Engineer: The target is a carboxymuconolactone decarboxylase-like domain-containing protein.

Target sequence: MSEVTITNRRADSSANEDLTRLARHGADAFGYQADLRVDRRLAQLLRLRVSQINNCTYCLNLHYEAARDAGIPRPVIDTLTAWWETDFHDDAARAALAYTEAITRVADATAADDVGARHTALAEHFPPDQILEIIGIVINMNVWTRLKLAEGAVPGFADQARP

Starting minibinder: SQMMLEMYRLFREFKKLGKLSREQKWEFTDKVAEIAQKYGYNVNPDDQQFFYYVYKLIRAFREYDRENGLDDGDDDD

Modelled complex:
């Protein structure tokens, strides 16, 4: 009844070896199995936030589950779209979320975000090696959301797709 | 299940290699996909959802090894 499946409505990136190599490299370097110094809960919050900003339903379906599996409390997950209006996040997490939003929205000419200023704030809380990991986590997730949007990857319930 | 037993045997085979290279990690991932396809699952081994499945699988097998005294301590490397 409630099993979720994915259909690709436009394209299948696995048919292109360079796209699959790009995806696999990102997963190896910055994904779930990567040996990162950045806290796993924080990394998952950042991935989920990118998914929300870029409106990737494939990514939302996956990363809400992954956030729950990582042990992030439900109220934190449920309010992430307005994280600045909560008291759930310490200053380091707030800096990482603000940076994530700034680097994700770089093409929005009406946004007031300043990547340089957000980087400076991030550096108050993280050493250089972890800043590079945060950059990688966020950029990798931006690649994934754009790939899935381009593919038309859409979640659905398997038992409702039967002709 | 028979599929999970095959996947566990694969996990144990790769665990004997110690810390895996990037190529060995991808070989493991591809072989997990082959086992799943053998048992009728339509999986995309280059997709993030499948990568997450493999991650969960590895964590489950490591926990099983620890609970049964089969952890040889090499997965810390």
């Amino acid at each position: 009844m409630s099993e979720v499946t994915i259909t690709n409505r436009r394209a299948d990136s696995s048919a292109n070896e360079d796209l699959t190599r790009l995806a696999r490299h990102g997963a190896d370097a910055f994904g779930y199995q990567a040996d990162l110094r950045v806290d796993r809960r924080l990394a998952q919050l950042l991935r989920l936030r990118v998914s929300q900003i870029n409106n990737c339903t494939y990514c939302l379906n996956l990363h809400y589950e992954a956030a729950r599996d990582a042990g992030i409390p439900r109220p934190v997950i449920d309010t992430l779209t307005a994280w600045w209006e909560t008291d759930f996040h310490d200053d380091a997490a707030r800096a990482a979320l603000a940076y994530t939003e700034a680097i994700t929205r770089v093409a929005d000419a009406t946004a007031a975000d300043d990547v340089g200023a957000r980087h400076t704030a991030l550096a108050e809380h993280f050493p250089p090696d972890q800043i590079l990991e945060i950059i990688g986590i966020v950029i990798n997730m931006n690649v994934w959301t754009r790939l899935k949007l381009a593919e038309g990857a859409v979640p659905g319930f398997a038992d409702q797709a039967r002709p | 299940s028979q599929m999970m037993l095959e996947m566990y045997r694969l996990f144990r085979e790769f665990k004997k290699l110690g810390k895996l290279s990037r190529e060995q990690k991808w070989e493991f991932t591809d072989k997990v996909a082959e086992i799943a396809q053998k048992y009728g699952y339509n999986v995309n081994p280059d997709d993030q959802q499948f990568f997450y499945y493999v991650y969960k699988l590895i964590r489950a097998f490591r926990e099983y090894d620890r609970e049964n005294g089969l952890d040889d301590g090499d997965d810390d490397d």

Analyst: Every structure and binding outcome discussed here is computed rather than measured.

Engineer: What does W26->R do in the binder's second helix?

Analyst: It comes out far ahead in the prediction and becomes the parent, the design that further edits build on. Tryptophan lies against target R24 and D28, while arginine keeps only R24, despite their like charges. Elsewhere, binder K25 gains a salt bridge to target D35 and binder T29 a hydrogen bond to target Q33, though binder Q48 and Y55 lose contacts. The benefit may come from those new polar links.

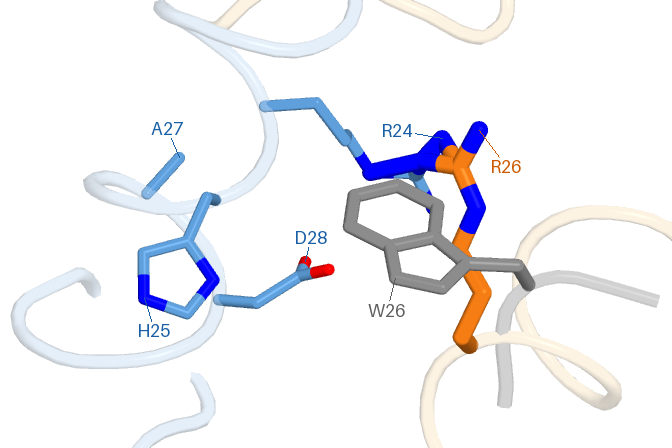
W26->R near target R24 and D28, with the old side chain gray, the new one orange and target residues blue. Only one of the repeated predictions is pictured each time, with dashes for its possible hydrogen bonds; some don't hold up in repeat predictions, and the text doesn't count them.

Engineer: What about F51->D with Y52->F, in the third helix?

Analyst: The pair is superior by the score, and both edits carry forward. Position 51 trades contact with target R24, A27 and W144 for hydrogen bonds to target Q33 and the Y32 backbone, interactions that suit a carboxylate. Position 52 loses its hydrogen bond to target D69, but its ring nestles among target Y32, L62, E65, A66 and D69. Neither edit can be credited alone.

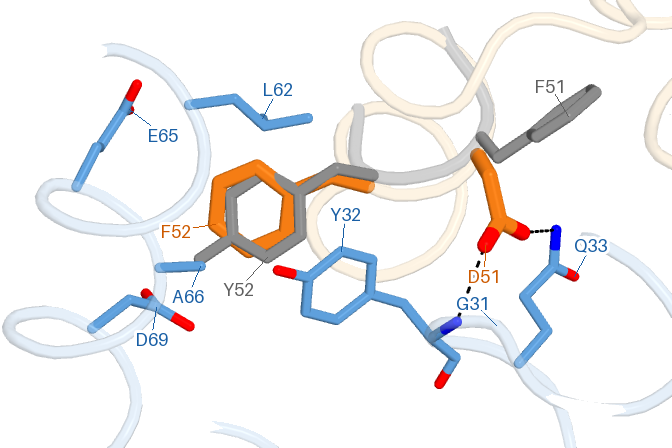
F51->D and Y52->F with target Y32, Q33, L62 and D69.

Engineer: And R22->W in the second helix, with D47->V in the following loop?

Analyst: The calculation disfavors them. Tryptophan adds contact with target H25, but valine cannot keep aspartate's hydrogen bond to target Y58 or its salt bridge to target K148. Binder D30 also loses its bridge to target R24. The polar losses plausibly outweigh the added packing.

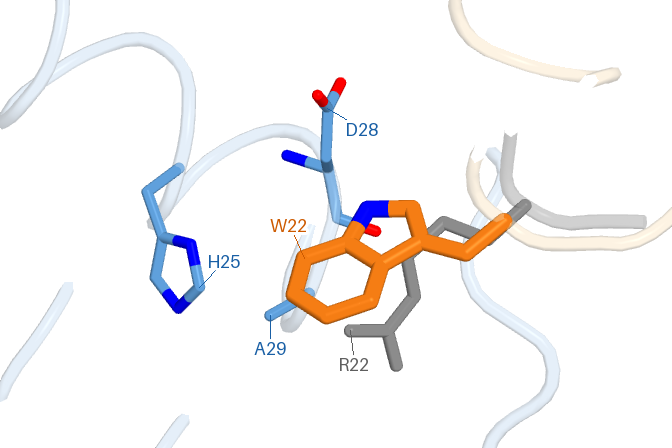
R22->W beside target H25, D28 and A29.

Engineer: How does Q48->I fare, at the start of the third helix?

Analyst: It scores about level, so the parent stays. Isoleucine keeps contact with target W144 and exchanges a hydrogen bond to target H63 for packing against target Y32, perhaps an even trade.

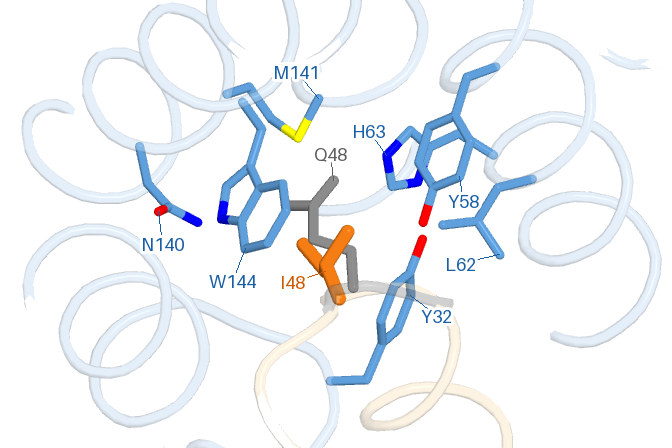
Q48->I among target Y32, H63 and W144.

Engineer: What happens with D46->E in the loop and K56->Y in the third helix?

Analyst: That design is less likely to bind, by the model. Glutamate preserves the contacts with target T20 and R24, but tyrosine gives up lysine's salt bridge to target E65 and only grazes target D69. Binder D47 and D51 lose some packing too. The missing charge pair is a likely cause, though it is not isolated.

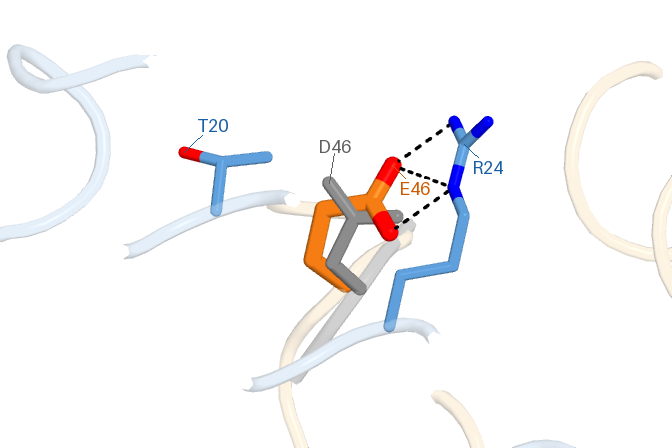
D46->E beside target T20 and R24.

Engineer: What does F52->R do?

Analyst: It is inferior by the score. Arginine retains most of the ring's neighbors and adds salt bridges to target E65 and D69, so the contacts alone do not explain this. Possibly a charged group fits poorly beside target Y32 and L62, where it would have to shed water.

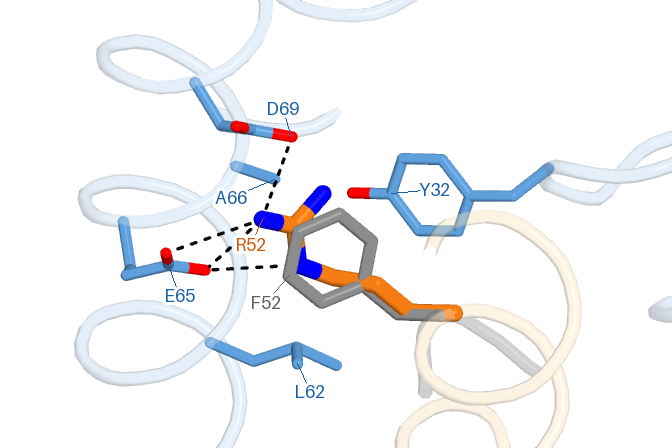
F52->R among target Y32, L62, E65 and D69.

Engineer: And R59->N, farther along the third helix?

Analyst: The prediction hardly moves, and the parent stands. Arginine's salt bridge to target D69 disappears and asparagine finds no lasting partner, which suggests that this bridge is dispensable.

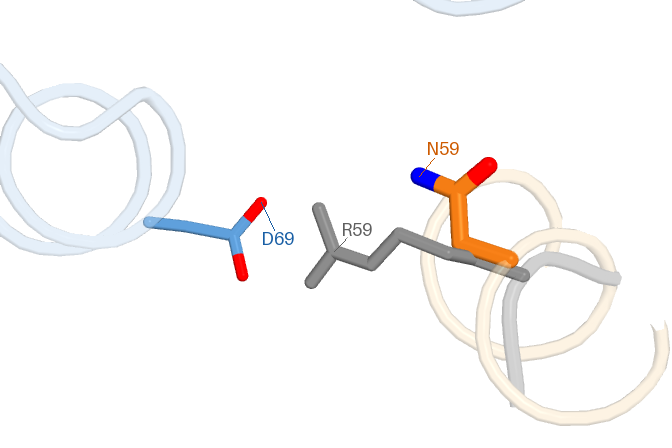
R59->N near target D69.

Engineer: How about F52->I?

Analyst: It comes out behind in the prediction. Isoleucine still meets target Y32 and L62 but no longer reaches target E65, A66 or D69. Nearby polar contacts rearrange, and binder Q49 loses its backbone hydrogen bond to target Y58. Being hydrophobic seems insufficient without the ring's broad shape.

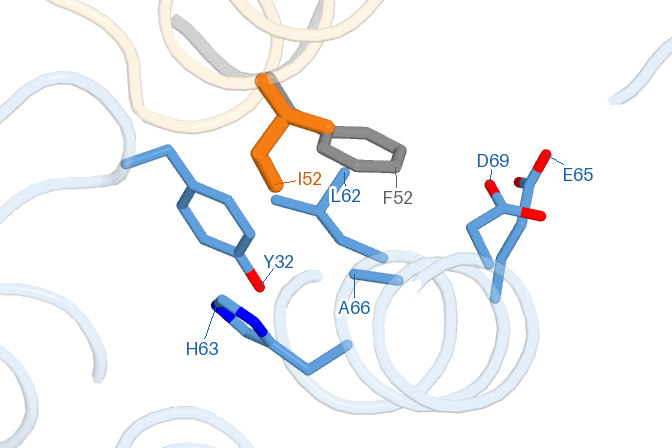
F52->I with target Y32, L62, E65, A66 and D69.

Engineer: What comes of R22->Q?

Analyst: It roughly ties by the score and is not kept. Glutamine rests against target D28 and A29 as arginine does. Binder D30 loses its bridge to target R24, and binder D47 its contact with target W144, at no evident cost.

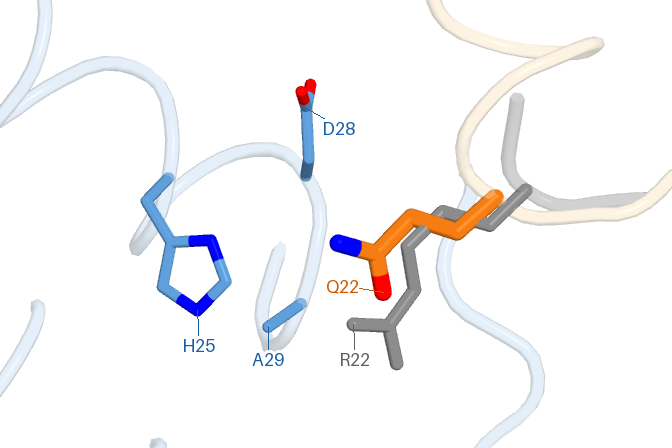
R22->Q beside target D28 and A29.

Engineer: And R22->P?

Analyst: The calculation is indifferent, so the parent remains. Proline makes no consistent contact with the target, implying that this position's packing against target D28 and A29 contributes little.

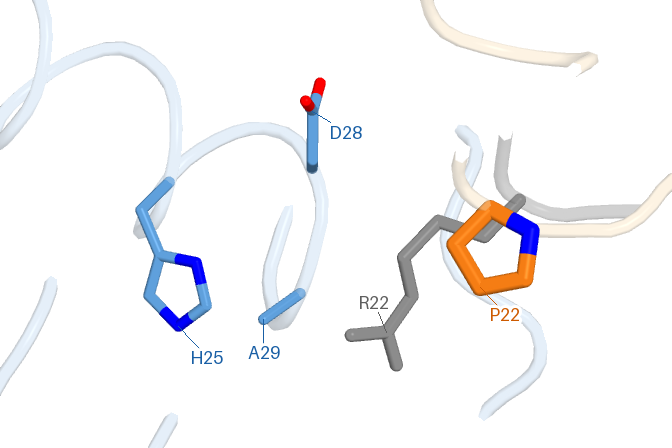
R22->P near target H25, D28 and A29.

Engineer: What about D47->S together with Q48->K?

Analyst: They are computed to be strongly unfavorable. Serine stays against target W144 but loses the links to target Y58 and K148. Lysine touches target H63, M141 and W144, yet forfeits glutamine's hydrogen bond and brings a positive charge close to the target's R47. Lost attraction and new repulsion may compound each other.

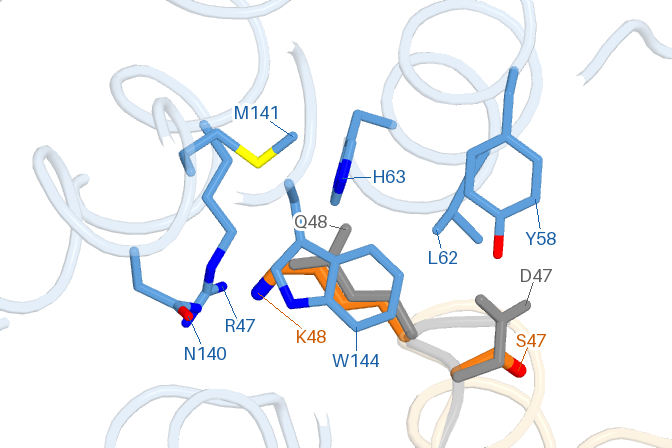
D47->S and Q48->K with target R47, Y58, H63 and W144.

Engineer: How does R59->K compare?

Analyst: It is about even in the prediction and is not carried forward. Lysine preserves both the positive charge and the salt bridge to target D69.

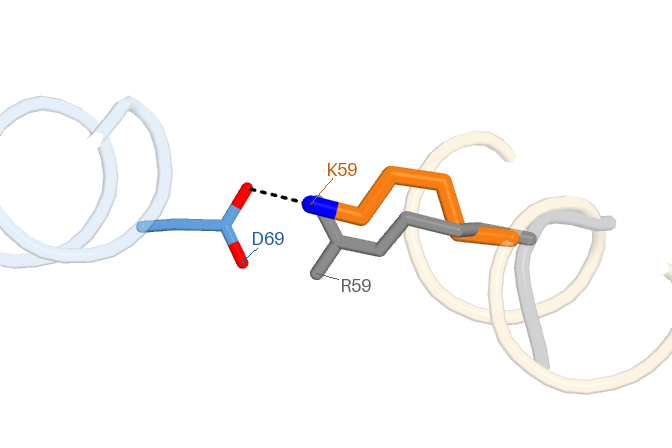
R59->K beside target D69.

Engineer: What of D47->R with Q49->Y, where the loop meets the third helix?

Analyst: This pair is disfavored by the calculation. Arginine finds a hydrogen bond to target S13 and a salt bridge to target E151, but puts a like charge beside target K148, aspartate's former partner. Tyrosine gains contacts with target I6, N61 and L62. Both positions lose their hydrogen bonds to target Y58, and the new contacts apparently fail to make up for the old.

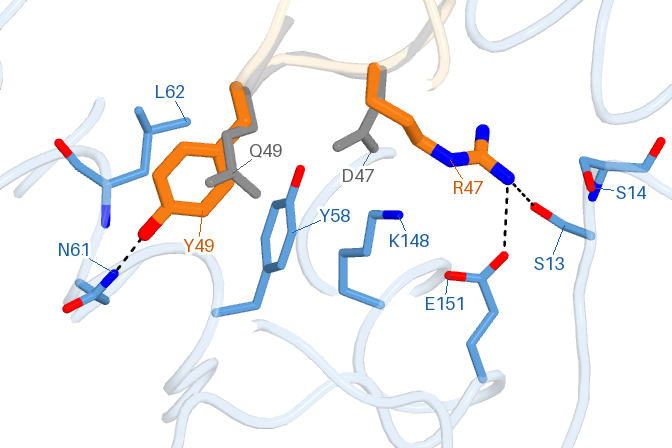
D47->R and Q49->Y with target S13, Y58, N61, K148 and E151.

Engineer: And I58->R, in the binder's third helix?

Analyst: This design is more likely to bind, by the model, and becomes the parent. Isoleucine only brushes target Q33, whereas arginine hydrogen bonds to it, and binder K25 also settles against that glutamine. A long hydrogen bond donor seems better suited to reaching its amide.

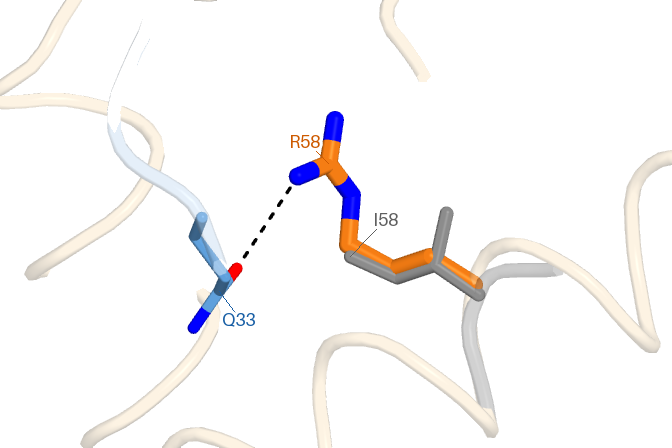
I58->R beside target Q33.

Engineer: What do Q49->Y and F52->M do to that parent?

Analyst: They put it far behind in the prediction. Tyrosine keeps contact with target L62 but loses the packing and backbone hydrogen bond with target Y58. Methionine retains target Y32, L62 and A66 but lets go of E65 and D69. This fits a preference for phenylalanine at 52, although either edit could be responsible.

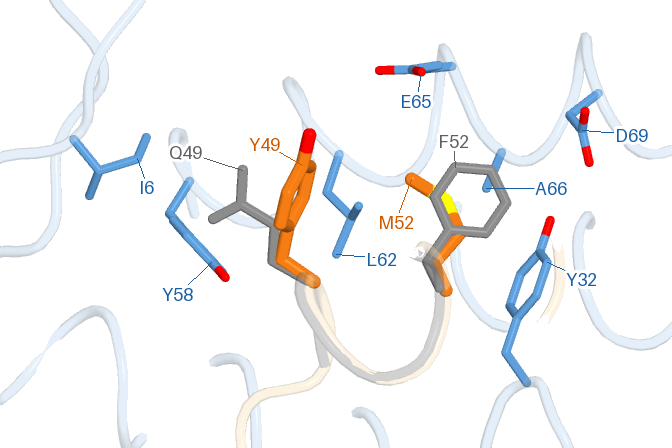
Q49->Y and F52->M among target Y32, Y58, L62, E65 and D69.

Engineer: How about R26->Q with D51->L?

Analyst: The result is inferior by the score. Glutamine makes a hydrogen bond to target D28, where this parent's arginine makes a salt bridge. Leucine lies against target R24, and its side chain cannot supply aspartate's hydrogen bonds to target Y32 and Q33. Binder V54 also parts from target Q33. Losing hold of that target loop is a plausible cause.

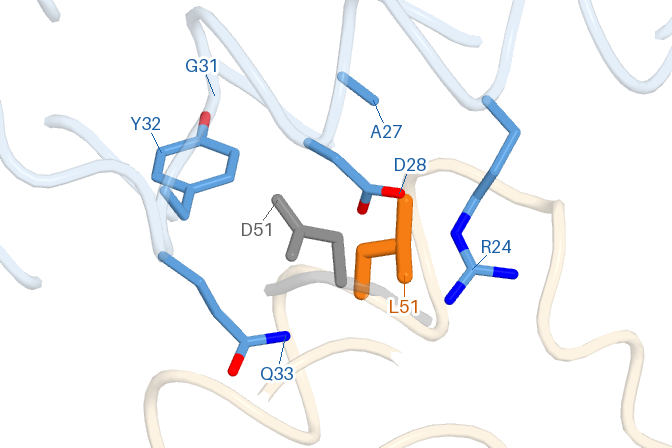
D51->L with target R24, Y32 and Q33.

Engineer: What does R26->E do alone?

Analyst: It is computed to be about neutral, so arginine stays. Glutamate makes a backbone hydrogen bond to target R24 and sits near the like charge of target D28. With opposite charges side by side on the target, neither sign appears preferred. That also points toward D51->L as the costlier edit in the previous pair.

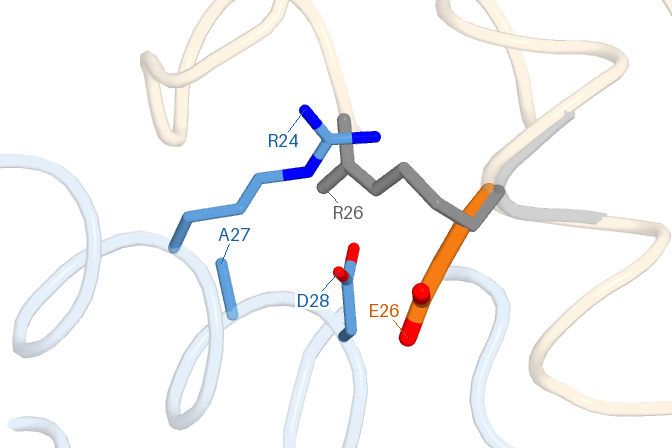
R26->E near target R24, A27 and D28.

Engineer: And D30->E, in the second helix?

Analyst: The score is essentially unchanged, and the edit is not kept. Aspartate's salt bridge to target R24 gives way to a glancing contact, again suggesting that this bridge matters little.

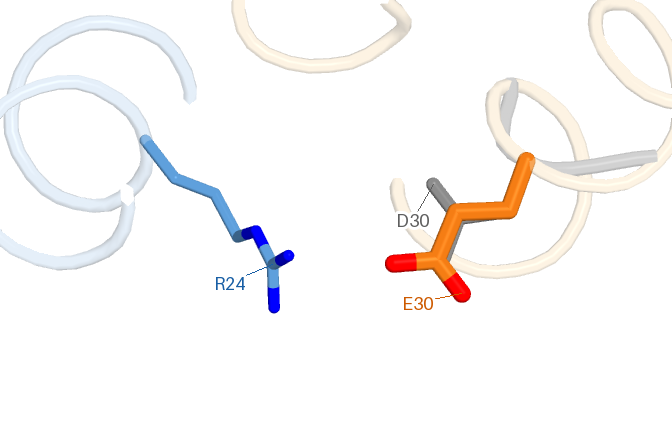
D30->E beside target R24.

Engineer: Which design is best overall?

Analyst: The one carrying W26->R, F51->D, Y52->F and I58->R. It comes out far ahead of the start, with a confidently predicted interface.

Its sequence: SQMMLEMYRLFREFKKLGKLSREQKREFTDKVAEIAQKYGYNVNPDDQQFDFYVYKLRRAFREYDRENGLDDGDDDD

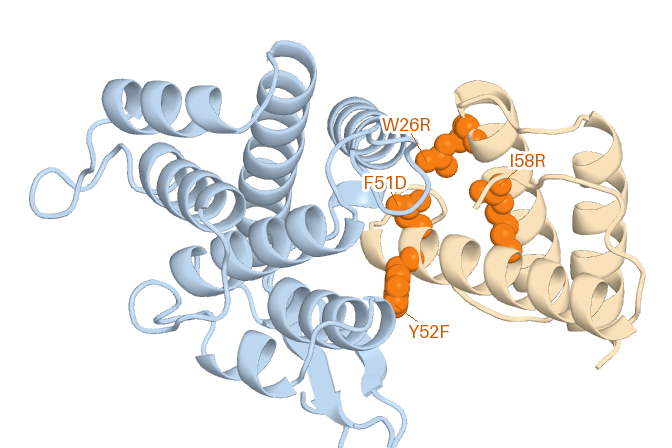
The whole final complex, with the target pale blue, the binder pale orange and side chains that differ from the start as orange spheres.

Engineer: What does this target want from a binder?

Analyst: The predictions favor an aromatic ring flanked by well-placed polar groups. Phenylalanine at binder position 52 covers target Y32 and the helix face from L62 to D69, and both arginine and isoleucine fall behind it. The target's Y32 to D35 loop appears to reward polar partners, supplied by binder K25, T29, D51 and R58, with the clearest evidence for R58.

Paired edits suggest, less firmly, keeping binder D47 for target Y58 and K148, binder Q49 beside target Y58, and binder K56 for target E65. At binder position 26, arginine is strongly favored over tryptophan, and glutamate does about as well as arginine. Binder positions 22, 30 and 59 tolerate the single edits tried, and 48 accepts glutamine or isoleucine.

The predictions argue against positive charges at binder 47 and 48, near target K148 and R47, and against a hydrophobic side chain at binder 51. They also disfavor designs that gain contacts elsewhere while giving up the polar links to target Y58 and K148.